An arginine, long and positively charged, sits on a loop of the target, an archaeal DUF433 domain-containing protein. Such a residue can offer a binder a charge to pair with, a surface to lie against and partners for hydrogen bonds.

Target sequence: MNVKELITIDPDVCFGKPHIKGTRIKVSFILELVSSGWTIKQILQEYNHLYREQVIACLIYAGHVVDIYEGKVEISNEI

The binder was a 117-residue nanobody (VHH) that started as: QLQLVESGGGLVQAGGSMRLSCAASGSLRGYYVGWHRQAPGKQRELVAAIFGRSPDYDDSVKGRFTISRDNTKNTVYLQMNSLKVEDTAVYYCARMGLRLDPGSDYWGQGTQVTVSS

Predicted complex (target, then binder):
């Protein structure tokens, strides 16, 4: 699946954050769900207008960002 | 149908603070909820939104405005600090659909915020 067709950046949507095309669902929100223990099946059951490739595209997109990022990230150990 | 009622607007001096409230007639949980504003002669703009644990802000209000919510009261708040004359606008609360479909959004009637110099 072509990630460029599923994930987009639009300054008028989600304050210009990467999101699933045609929705207000940020890539970072999908990552938040996964990090909280959600499976892809649970995500698709709760957000039933999504399909599997859109959720996977969020993970792939995040992986690409991590591969090219060379700075420091502060990560909270709380919650 | 879901109803949204904004309150807390009014007149305030530049540098001052104001808190807006948006009371919903039903649950806001699991929805994208935002504050928009429209100044005279300008297009309506999204200034703050919250979905899940993640608030987001327009750059023009970052550090000055804070969006929060109380799910037990079905209420969303916008705390506005260090107000500027350019913050003068009608502020609208909206529960926005997760699809980009304008027909699925619920809007309040708006509350006027006027910042005087």
């Amino acid at each position: 699946m072509n990630v460029k067709e599923l994930i987009t950046i639009d300054p008028d949507v989600c304050f210009g954050k990467p999101h699933i095309k045609g929705t207000r669902i940020k890539v970072s929100f999908i990552l938040e769900l996964v990090s909280s223990g959600w499976t892809i099946k649970q995500i698709l059951q709760e957000y039933n207008h999504l399909y599997r490739e859109q959720v996977i595209a969020c993970l792939i997109y995040a992986g690409h960002v991590v591969d090219i990022y060379e700075g420091k990230v502060e990560i909270s150990n709380e919650i | 149908q879901l109803q949204l009622v904004e309150s807390g607007g009014g007149l305030v001096q530049a540098g001052g603070s104001m808190r807006l409230s948006c009371a919903a007639s039903g649950s806001l949980r699991g929805y994208y909820v935002g504050w928009h504003r429209q100044a005279p002669g300008k297009q309506r703009e999204l200034v703050a939104a919250i979905f899940g644990r993640s608030p987001d802000y327009d750059d023009s209000v970052k550090g000055r405005f804070t969006i929060s919510r109380d799910n037990t009261k079905n209420t969303v708040y916008l705390q506005m600090n260090s107000l500027k004359v350019e913050d003068t606008a009608v502020y609208y609360c909206a529960r926005m659909g997760l699809r980009l479909d304008p027909g699925s959004d619920y809007w309040g009637q708006g509350t006027q915020v006027t910042v005087s110099s």

Nothing was measured; all structures and effects on binding were predicted by a model. Residues are numbered sequentially along each chain, without an antibody scheme. At each step a script edited the incumbent, the best binder so far, in its binding loops (CDR1, CDR2 and CDR3).

## Step 1: Gly52 and Gly97

With alanine in place of Gly52 in CDR2 and serine in place of Gly97 in CDR3, the predicted interaction with the target benefited. The starting binder could not be placed reliably on the target, but this variant could. Ser97 made a backbone hydrogen bond to target Arg24, while Ala52 had no lasting contact. Replacing flexible glycines may have steadied the loops, though neither edit was tested alone. The variant became the incumbent.

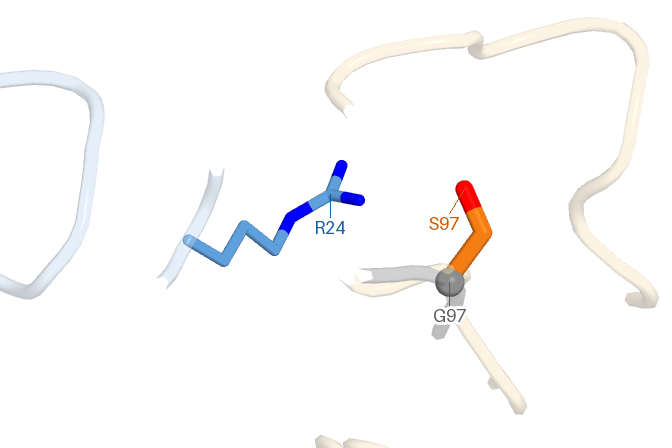
Serine (orange) in place of binder Gly97 (gray), with target Arg24 (blue). Throughout, dashed lines are the polar contacts of just the one model drawn; the discussion ignores those that don't recur across predictions.

## Step 2: Tyr32 and Leu100

Once given aspartate in place of Tyr32 in CDR1 and asparagine in place of Leu100 in CDR3, the binder was predicted to bind far more loosely. Tyr32 had rested against target Arg24. Leu100 had covered target Val13, Gly22, Thr23 and Arg24, with a hydrogen bond joining its backbone to that of Gly22. No dependable arrangement remained, perhaps because small polar groups replaced those surfaces poorly.

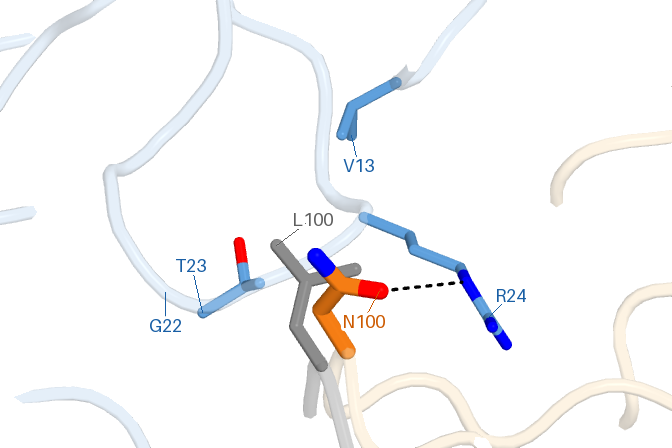
Asparagine in place of binder Leu100, with target Val13, Gly22, Thr23 and Arg24.

## Step 3: Tyr57 and Leu98

Carrying glutamine in place of Tyr57 in CDR2 and phenylalanine in place of Leu98 in CDR3, the binder fell far behind the incumbent in modelled binding. Tyr57 had only grazed target Phe15. Leu98 had nestled among target Ile25, Tyr47 and His49 while hydrogen-bonding backbone to backbone with Arg24. The variant's placement was uncertain; a rigid ring may have been too bulky for the leucine's niche.

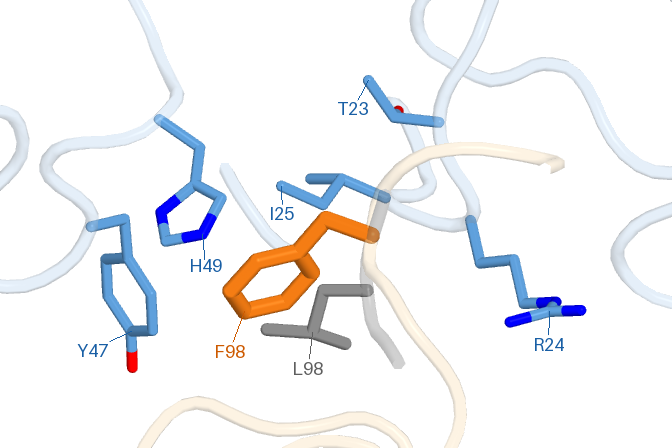
Phenylalanine in place of binder Leu98, with target Arg24, Ile25, Tyr47 and His49.

## Step 4: Tyr32, Ala49 and Asp105

Phenylalanine in place of Tyr32, proline in place of Ala49 in CDR2 and leucine in place of Asp105 in CDR3 were expected to render the binder far less potent at binding. Tyr32 had leaned on target Arg24, Asp105 had formed a salt bridge with it, and Ala49 had touched target Phe15. No convincing complex emerged. Proline may have distorted the backbone, but the edits could not be separated.

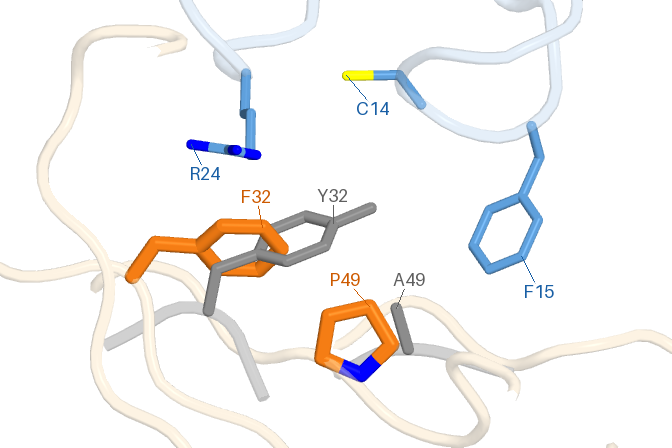
Phenylalanine and proline in place of binder Tyr32 and Ala49, with target Cys14, Phe15 and Arg24.

## Step 5: Leu98 and Arg99

Swapped into the incumbent's CDR3, aspartate in place of Leu98 and serine in place of Arg99 severely impaired predicted binding. Both original residues had contacted target His49, with Leu98 also reaching Ile25 and Tyr47. The model could no longer settle the binder, plausibly because burying a charge among those largely nonpolar side chains is costly.

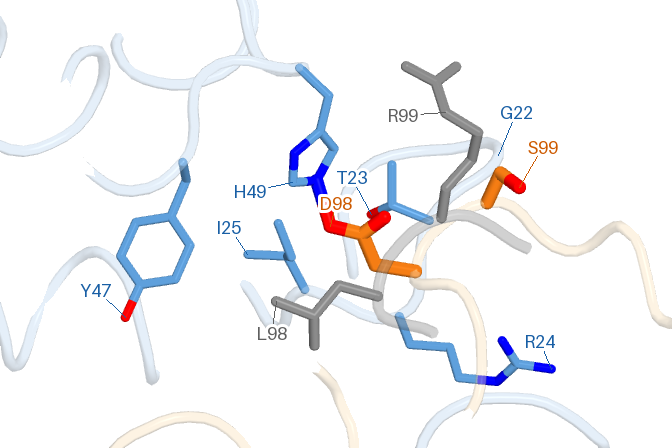
Aspartate and serine in place of binder Leu98 and Arg99, with target Arg24, Ile25, Tyr47 and His49.

## Step 6: Tyr32 and Asp56

With glutamine in place of both Tyr32 and CDR2's Asp56, the computed interaction suffered greatly. Asp56 had lain against target Phe15 and formed a salt bridge with target Lys26. Neutral glutamine could supply neither that charge nor the ring that Tyr32 had offered target Arg24, and either loss might explain why the binder had no clear position.

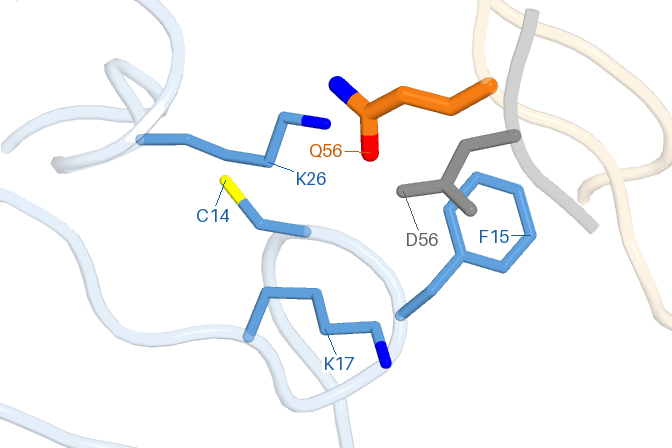
Glutamine in place of binder Asp56, with target Phe15, Lys17 and Lys26.

## Step 7: Asp56 and Tyr57

Once it had tyrosine in place of Asp56 and valine in place of Tyr57, the binder was predicted to hold the target far more loosely. Its position again became uncertain. Since Tyr57 had merely brushed target Phe15, the loss of Asp56's salt bridge to target Lys26 seemed the likelier cause.

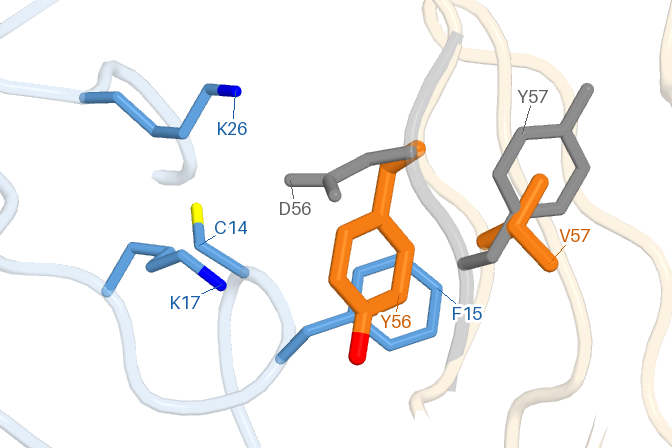
Tyrosine and valine in place of binder Asp56 and Tyr57, overlaid on the incumbent's pose, with target Phe15, Lys17 and Lys26.

## Step 8: Tyr32, Asp56 and Arg99

Carrying tryptophan in place of Tyr32 and lysine in place of both Asp56 and Arg99, the binder was greatly impaired in predicted binding. The old residues had met target Arg24, Lys26 and His49, respectively, and the variant gave no trustworthy complex. Reversing the charge beside Lys26 probably hurt, though the bulkier ring may have too.

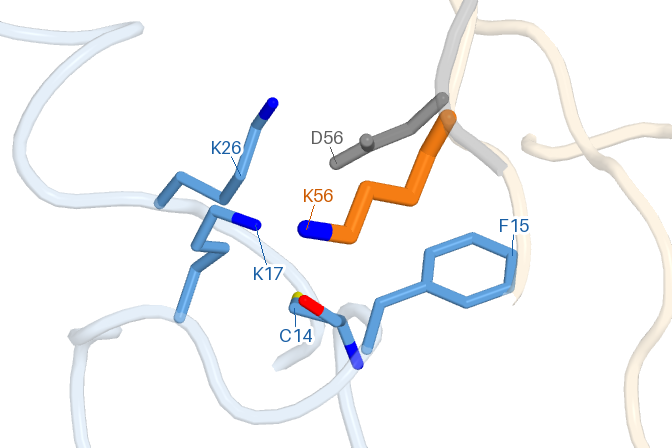
Lysine in place of binder Asp56, overlaid on the incumbent's pose, with target Phe15, Lys17 and Lys26.

## Step 9: Tyr32, Phe51 and Arg99

Arginine in place of Tyr32, with leucine in place of both CDR2's Phe51 and Arg99, was expected to make the binder far weaker than the incumbent. Phe51 had touched target Phe29 and Tyr47, and Arg99 target His49. The variant could not be positioned reliably. Repulsion between the new arginine and target Arg24, Tyr32's former partner, was one possible cause.

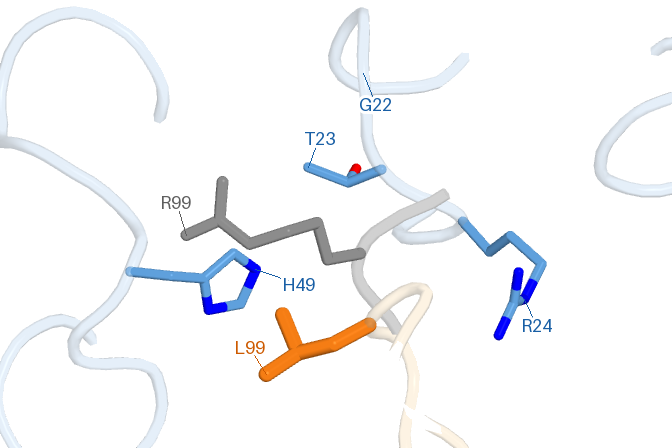
Leucine in place of binder Arg99, with target Gly22, Thr23, Arg24 and His49.

## Step 10: Tyr57 and Asp58

Introduced into CDR2, arginine in place of Tyr57 and glycine in place of Asp58 impaired modelled binding. Arg57 skimmed target Phe15 as the tyrosine had, but Gly58 scarcely reached the ring that Asp58 had rested on. Thinner packing or a looser loop may have outweighed relief elsewhere, as binder Lys62 no longer sat near the like charge of target Lys17. The design from step 1 remained the incumbent.

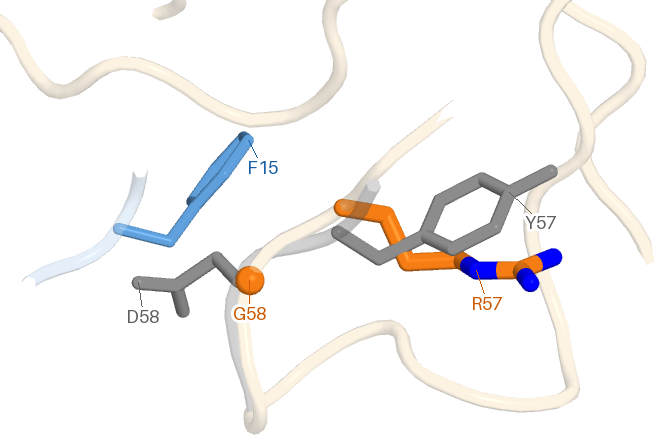
Arginine and glycine in place of binder Tyr57 and Asp58, with target Phe15.

## Step 11: Phe51, Ser54 and Asp105

With leucine in place of Phe51, asparagine in place of CDR2's Ser54 and arginine in place of Asp105, the predicted interaction benefited greatly. Ser54 had hardly reached target Lys26, whereas Asn54, with its longer amide side chain, hydrogen-bonded to target Lys26 and Glu32 and lay against Phe29. Leu51 kept contact with target Phe29 but left Tyr47. Elsewhere, binder Arg29 gained a salt bridge to target Glu46, and binder Asp56 packed against target Lys26.

Arg105, however, traded a salt bridge with target Arg24 for a close approach of like charges. The gains may have outweighed that cost, but no edit could be credited alone. All three entered the new incumbent.

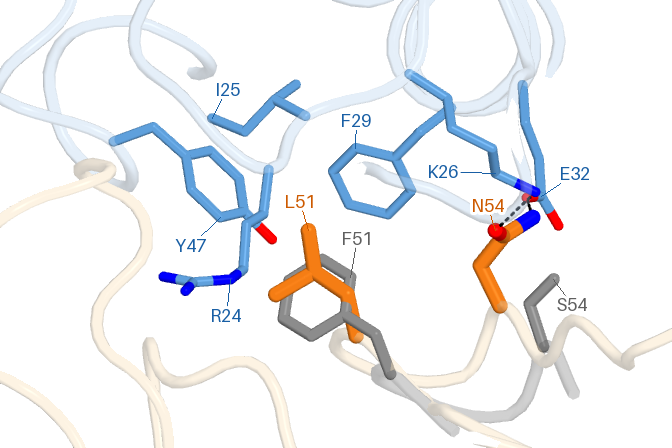
Leucine and asparagine in place of binder Phe51 and Ser54, with target Lys26, Phe29, Glu32 and Tyr47.

## Step 12: Asn54, Ser97 and Leu100

Once given isoleucine in place of Asn54 and glutamate in place of both Ser97 and Leu100, the binder bound far more loosely in the model. Ile54 touched target Phe29 and Glu32 but could not make asparagine's hydrogen bonds. Both glutamates preserved the backbone bonds, though Glu100 lost leucine's contact with target Arg24. The incumbent's contact between Ala52 and target Phe29 also vanished, as did its salt bridge from Asp56 to target Lys17. Several losses probably added up.

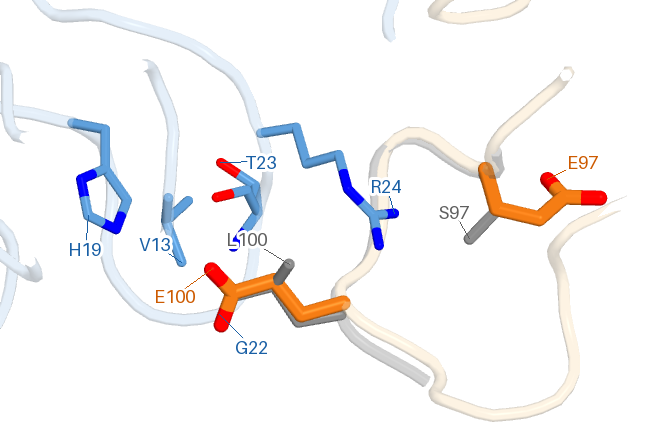
Glutamate in place of binder Ser97 and Leu100, with target Val13, Gly22, Thr23 and Arg24.

## Step 13: Met96 and Leu100

Carrying leucine in place of Met96 and isoleucine in place of Leu100, both in CDR3, the binder trailed the incumbent in predicted binding. Leu96 still met target Arg24, and Ile100 kept all of leucine's partners; only the packing of binder Asp56 against target Lys26 disappeared. The contacts explained little, although altered branching may have subtly worsened the fit.

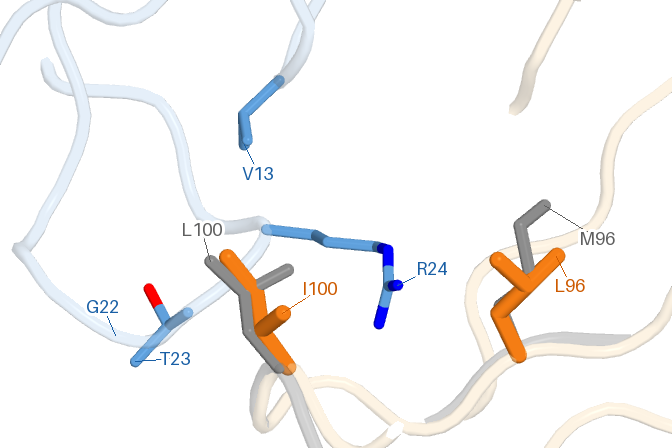
Leucine and isoleucine in place of binder Met96 and Leu100, with target Val13, Gly22, Thr23 and Arg24.

## Step 14: Ala52 and Leu100

Proline in place of Ala52 and isoleucine in place of Leu100 were predicted to render the binder far less potent at binding. Ala52 had touched target Phe29 and Leu100 the target loop around Gly22, but no reliable complex remained. Because Ile100 had allowed one in step 13, suspicion fell on proline's constraint of the CDR2 backbone.

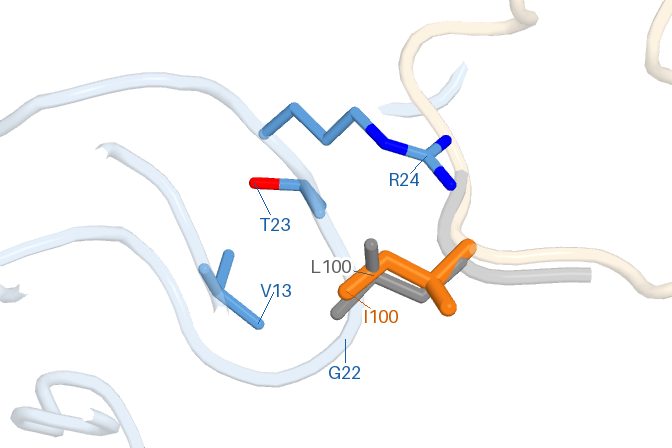
Isoleucine in place of binder Leu100, with target Val13, Gly22, Thr23 and Arg24.

## Step 15: Leu51, Ala52 and Arg99

Swapped into the incumbent, phenylalanine in place of both Leu51 and Arg99, with glycine in place of Ala52, sharply impaired computed binding. Leu51 and Ala52 had shared target Phe29, while Arg99 had touched target His49 and made a backbone hydrogen bond to Arg24. The binder's placement became doubtful, perhaps through a more flexible CDR2 or an ill-fitting ring in CDR3.

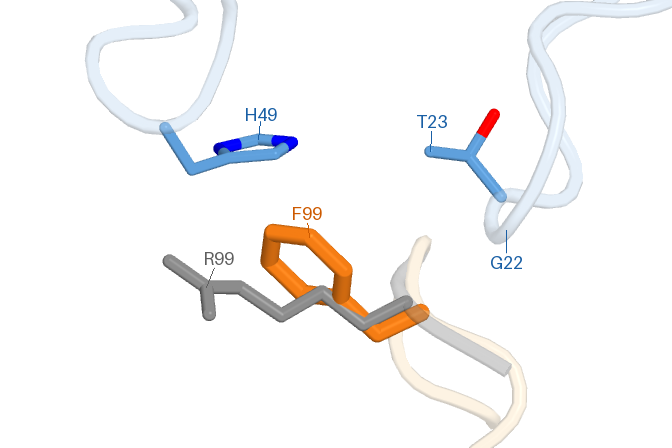
Phenylalanine in place of binder Arg99, with target Gly22, Thr23 and His49.

## Step 16: Tyr32 and Ser97

With phenylalanine in place of Tyr32 and glycine in place of Ser97, the modelled interaction suffered greatly. Phe32 still lay against target Arg24, and Gly97 kept the backbone bond to it. Binder Leu51 gained contact with target Tyr47, while binder Ala49 lost target Phe15. These small shifts did not explain so large a drop; the missing tyrosine hydroxyl or a more mobile CDR3 may have mattered.

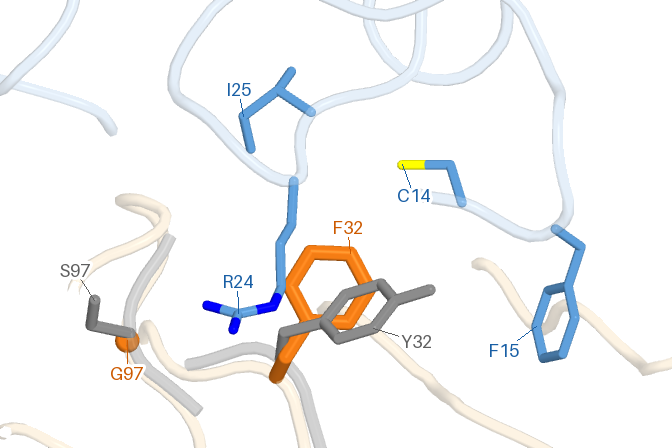
Phenylalanine and glycine in place of binder Tyr32 and Ser97, with target Phe15, Arg24 and Ile25.

## Step 17: Met96, Leu98 and Arg99

Once glutamine stood in place of Met96, Leu98 and Arg99, the binder was expected to bind more loosely. Most contacts survived, including the backbone bonds to target Arg24. However, Gln98 lost target Ile25 and binder Ala49 lost target Phe15, suggesting that polar side chains preserved the loop's position but packed less well.

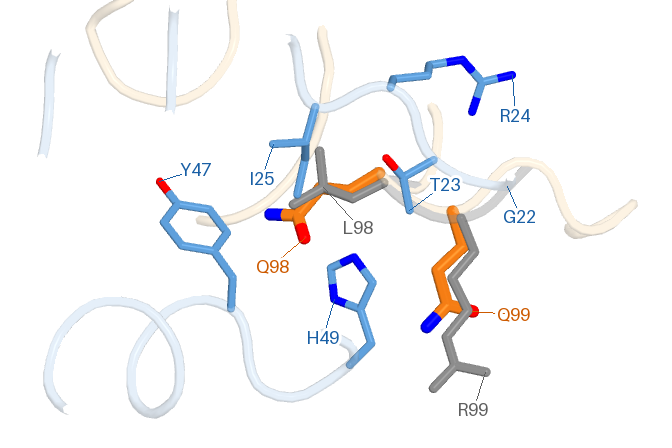
Glutamine in place of binder Leu98 and Arg99, with target Arg24, Ile25, Tyr47 and His49.

## Step 18: Asp101 and Pro102

Carrying alanine in place of Asp101 and serine in place of Pro102, both in CDR3, the binder improved on the incumbent in predicted binding. Neither old residue had made a persistent contact. Ala101 just brushed target Gly22, Ser102 stayed clear, and binder Arg99 lost its backbone bond to target Arg24. The contacts did not account for the gain, which might have reflected a more relaxed loop. Both edits were kept.

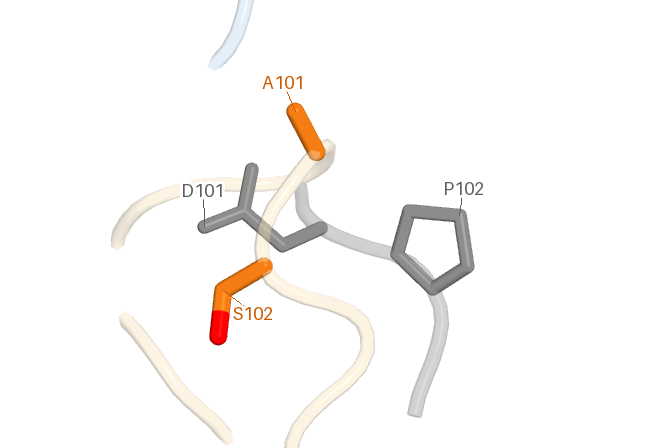
Alanine and serine in place of binder Asp101 and Pro102, with no target residue near enough to show.

## Step 19: Arg29, Asn54 and Leu100

Tyrosine in place of CDR1's Arg29, glycine in place of Asn54 and histidine in place of Leu100 were predicted to leave the binder far weaker than the incumbent. The old side chains had supplied the salt bridge to target Glu46, hydrogen bonds to target Lys26 and Glu32, and packing around target Val13. No credible complex remained, probably because separate parts of the interface were disturbed at once.

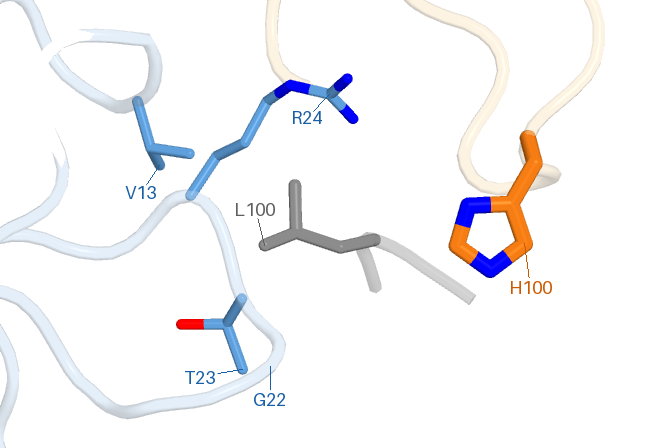
Histidine in place of binder Leu100, overlaid on the incumbent's pose, with target Val13, Gly22, Thr23 and Arg24.

## What the predictions favored

The best design was the incumbent from step 18: QLQLVESGGGLVQAGGSMRLSCAASGSLRGYYVGWHRQAPGKQRELVAAILARNPDYDDSVKGRFTISRDNTKNTVYLQMNSLKVEDTAVYYCARMSLRLASGSRYWGQGTQVTVSS

It carried Ala52 and Ser97 from step 1, Leu51, Asn54 and Arg105 from step 11, and Ala101 and Ser102 from step 18. Its interface was modelled with confidence, and its predicted binding far surpassed that of the starting binder.

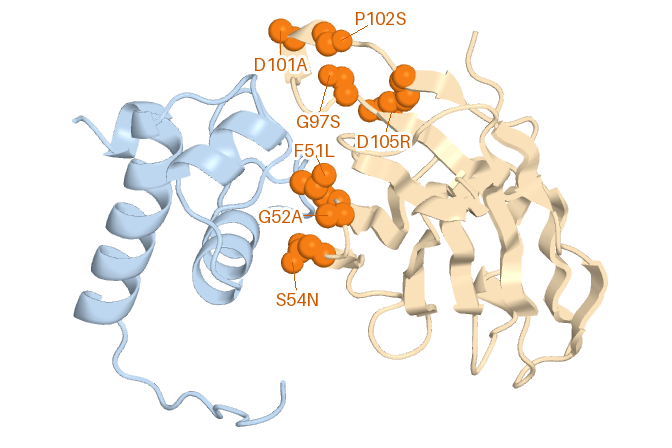
The final complex, with the target pale blue, the binder pale orange and side chains changed from the start as orange spheres.

The predictions favored a binder that surrounded target Arg24 with packing and backbone hydrogen bonds; a salt bridge to it was dispensable. Binder Tyr32 and Met96 lay against the arginine, and Ser97 bonded to it. Leucine suited binder positions 98 and 100, pairing with the target's backbone while covering Ile25, Tyr47 and His49 from the former and Val13 from the latter. Between them, Arg99 rested on target His49.

Elsewhere, the favored binder offered an acidic Asp56 to target Lys17 and Lys26, an amide at Asn54 to target Lys26 and Glu32, and a basic Arg29 to target Glu46. Nonpolar Leu51 and Ala52 met target Phe29, while Ala49, Asp56, Asp58 and framework Leu46 gathered around target Phe15.

Because edits always came in groups, lessons about single positions remained inferences. With that caution, the predictions argued against removing the binder's negative charge at 56, replacing Tyr32 or Asn54, putting polar or aromatic side chains at 98 or 100, introducing proline at 49 or 52, and restoring glycine at 52 or 97.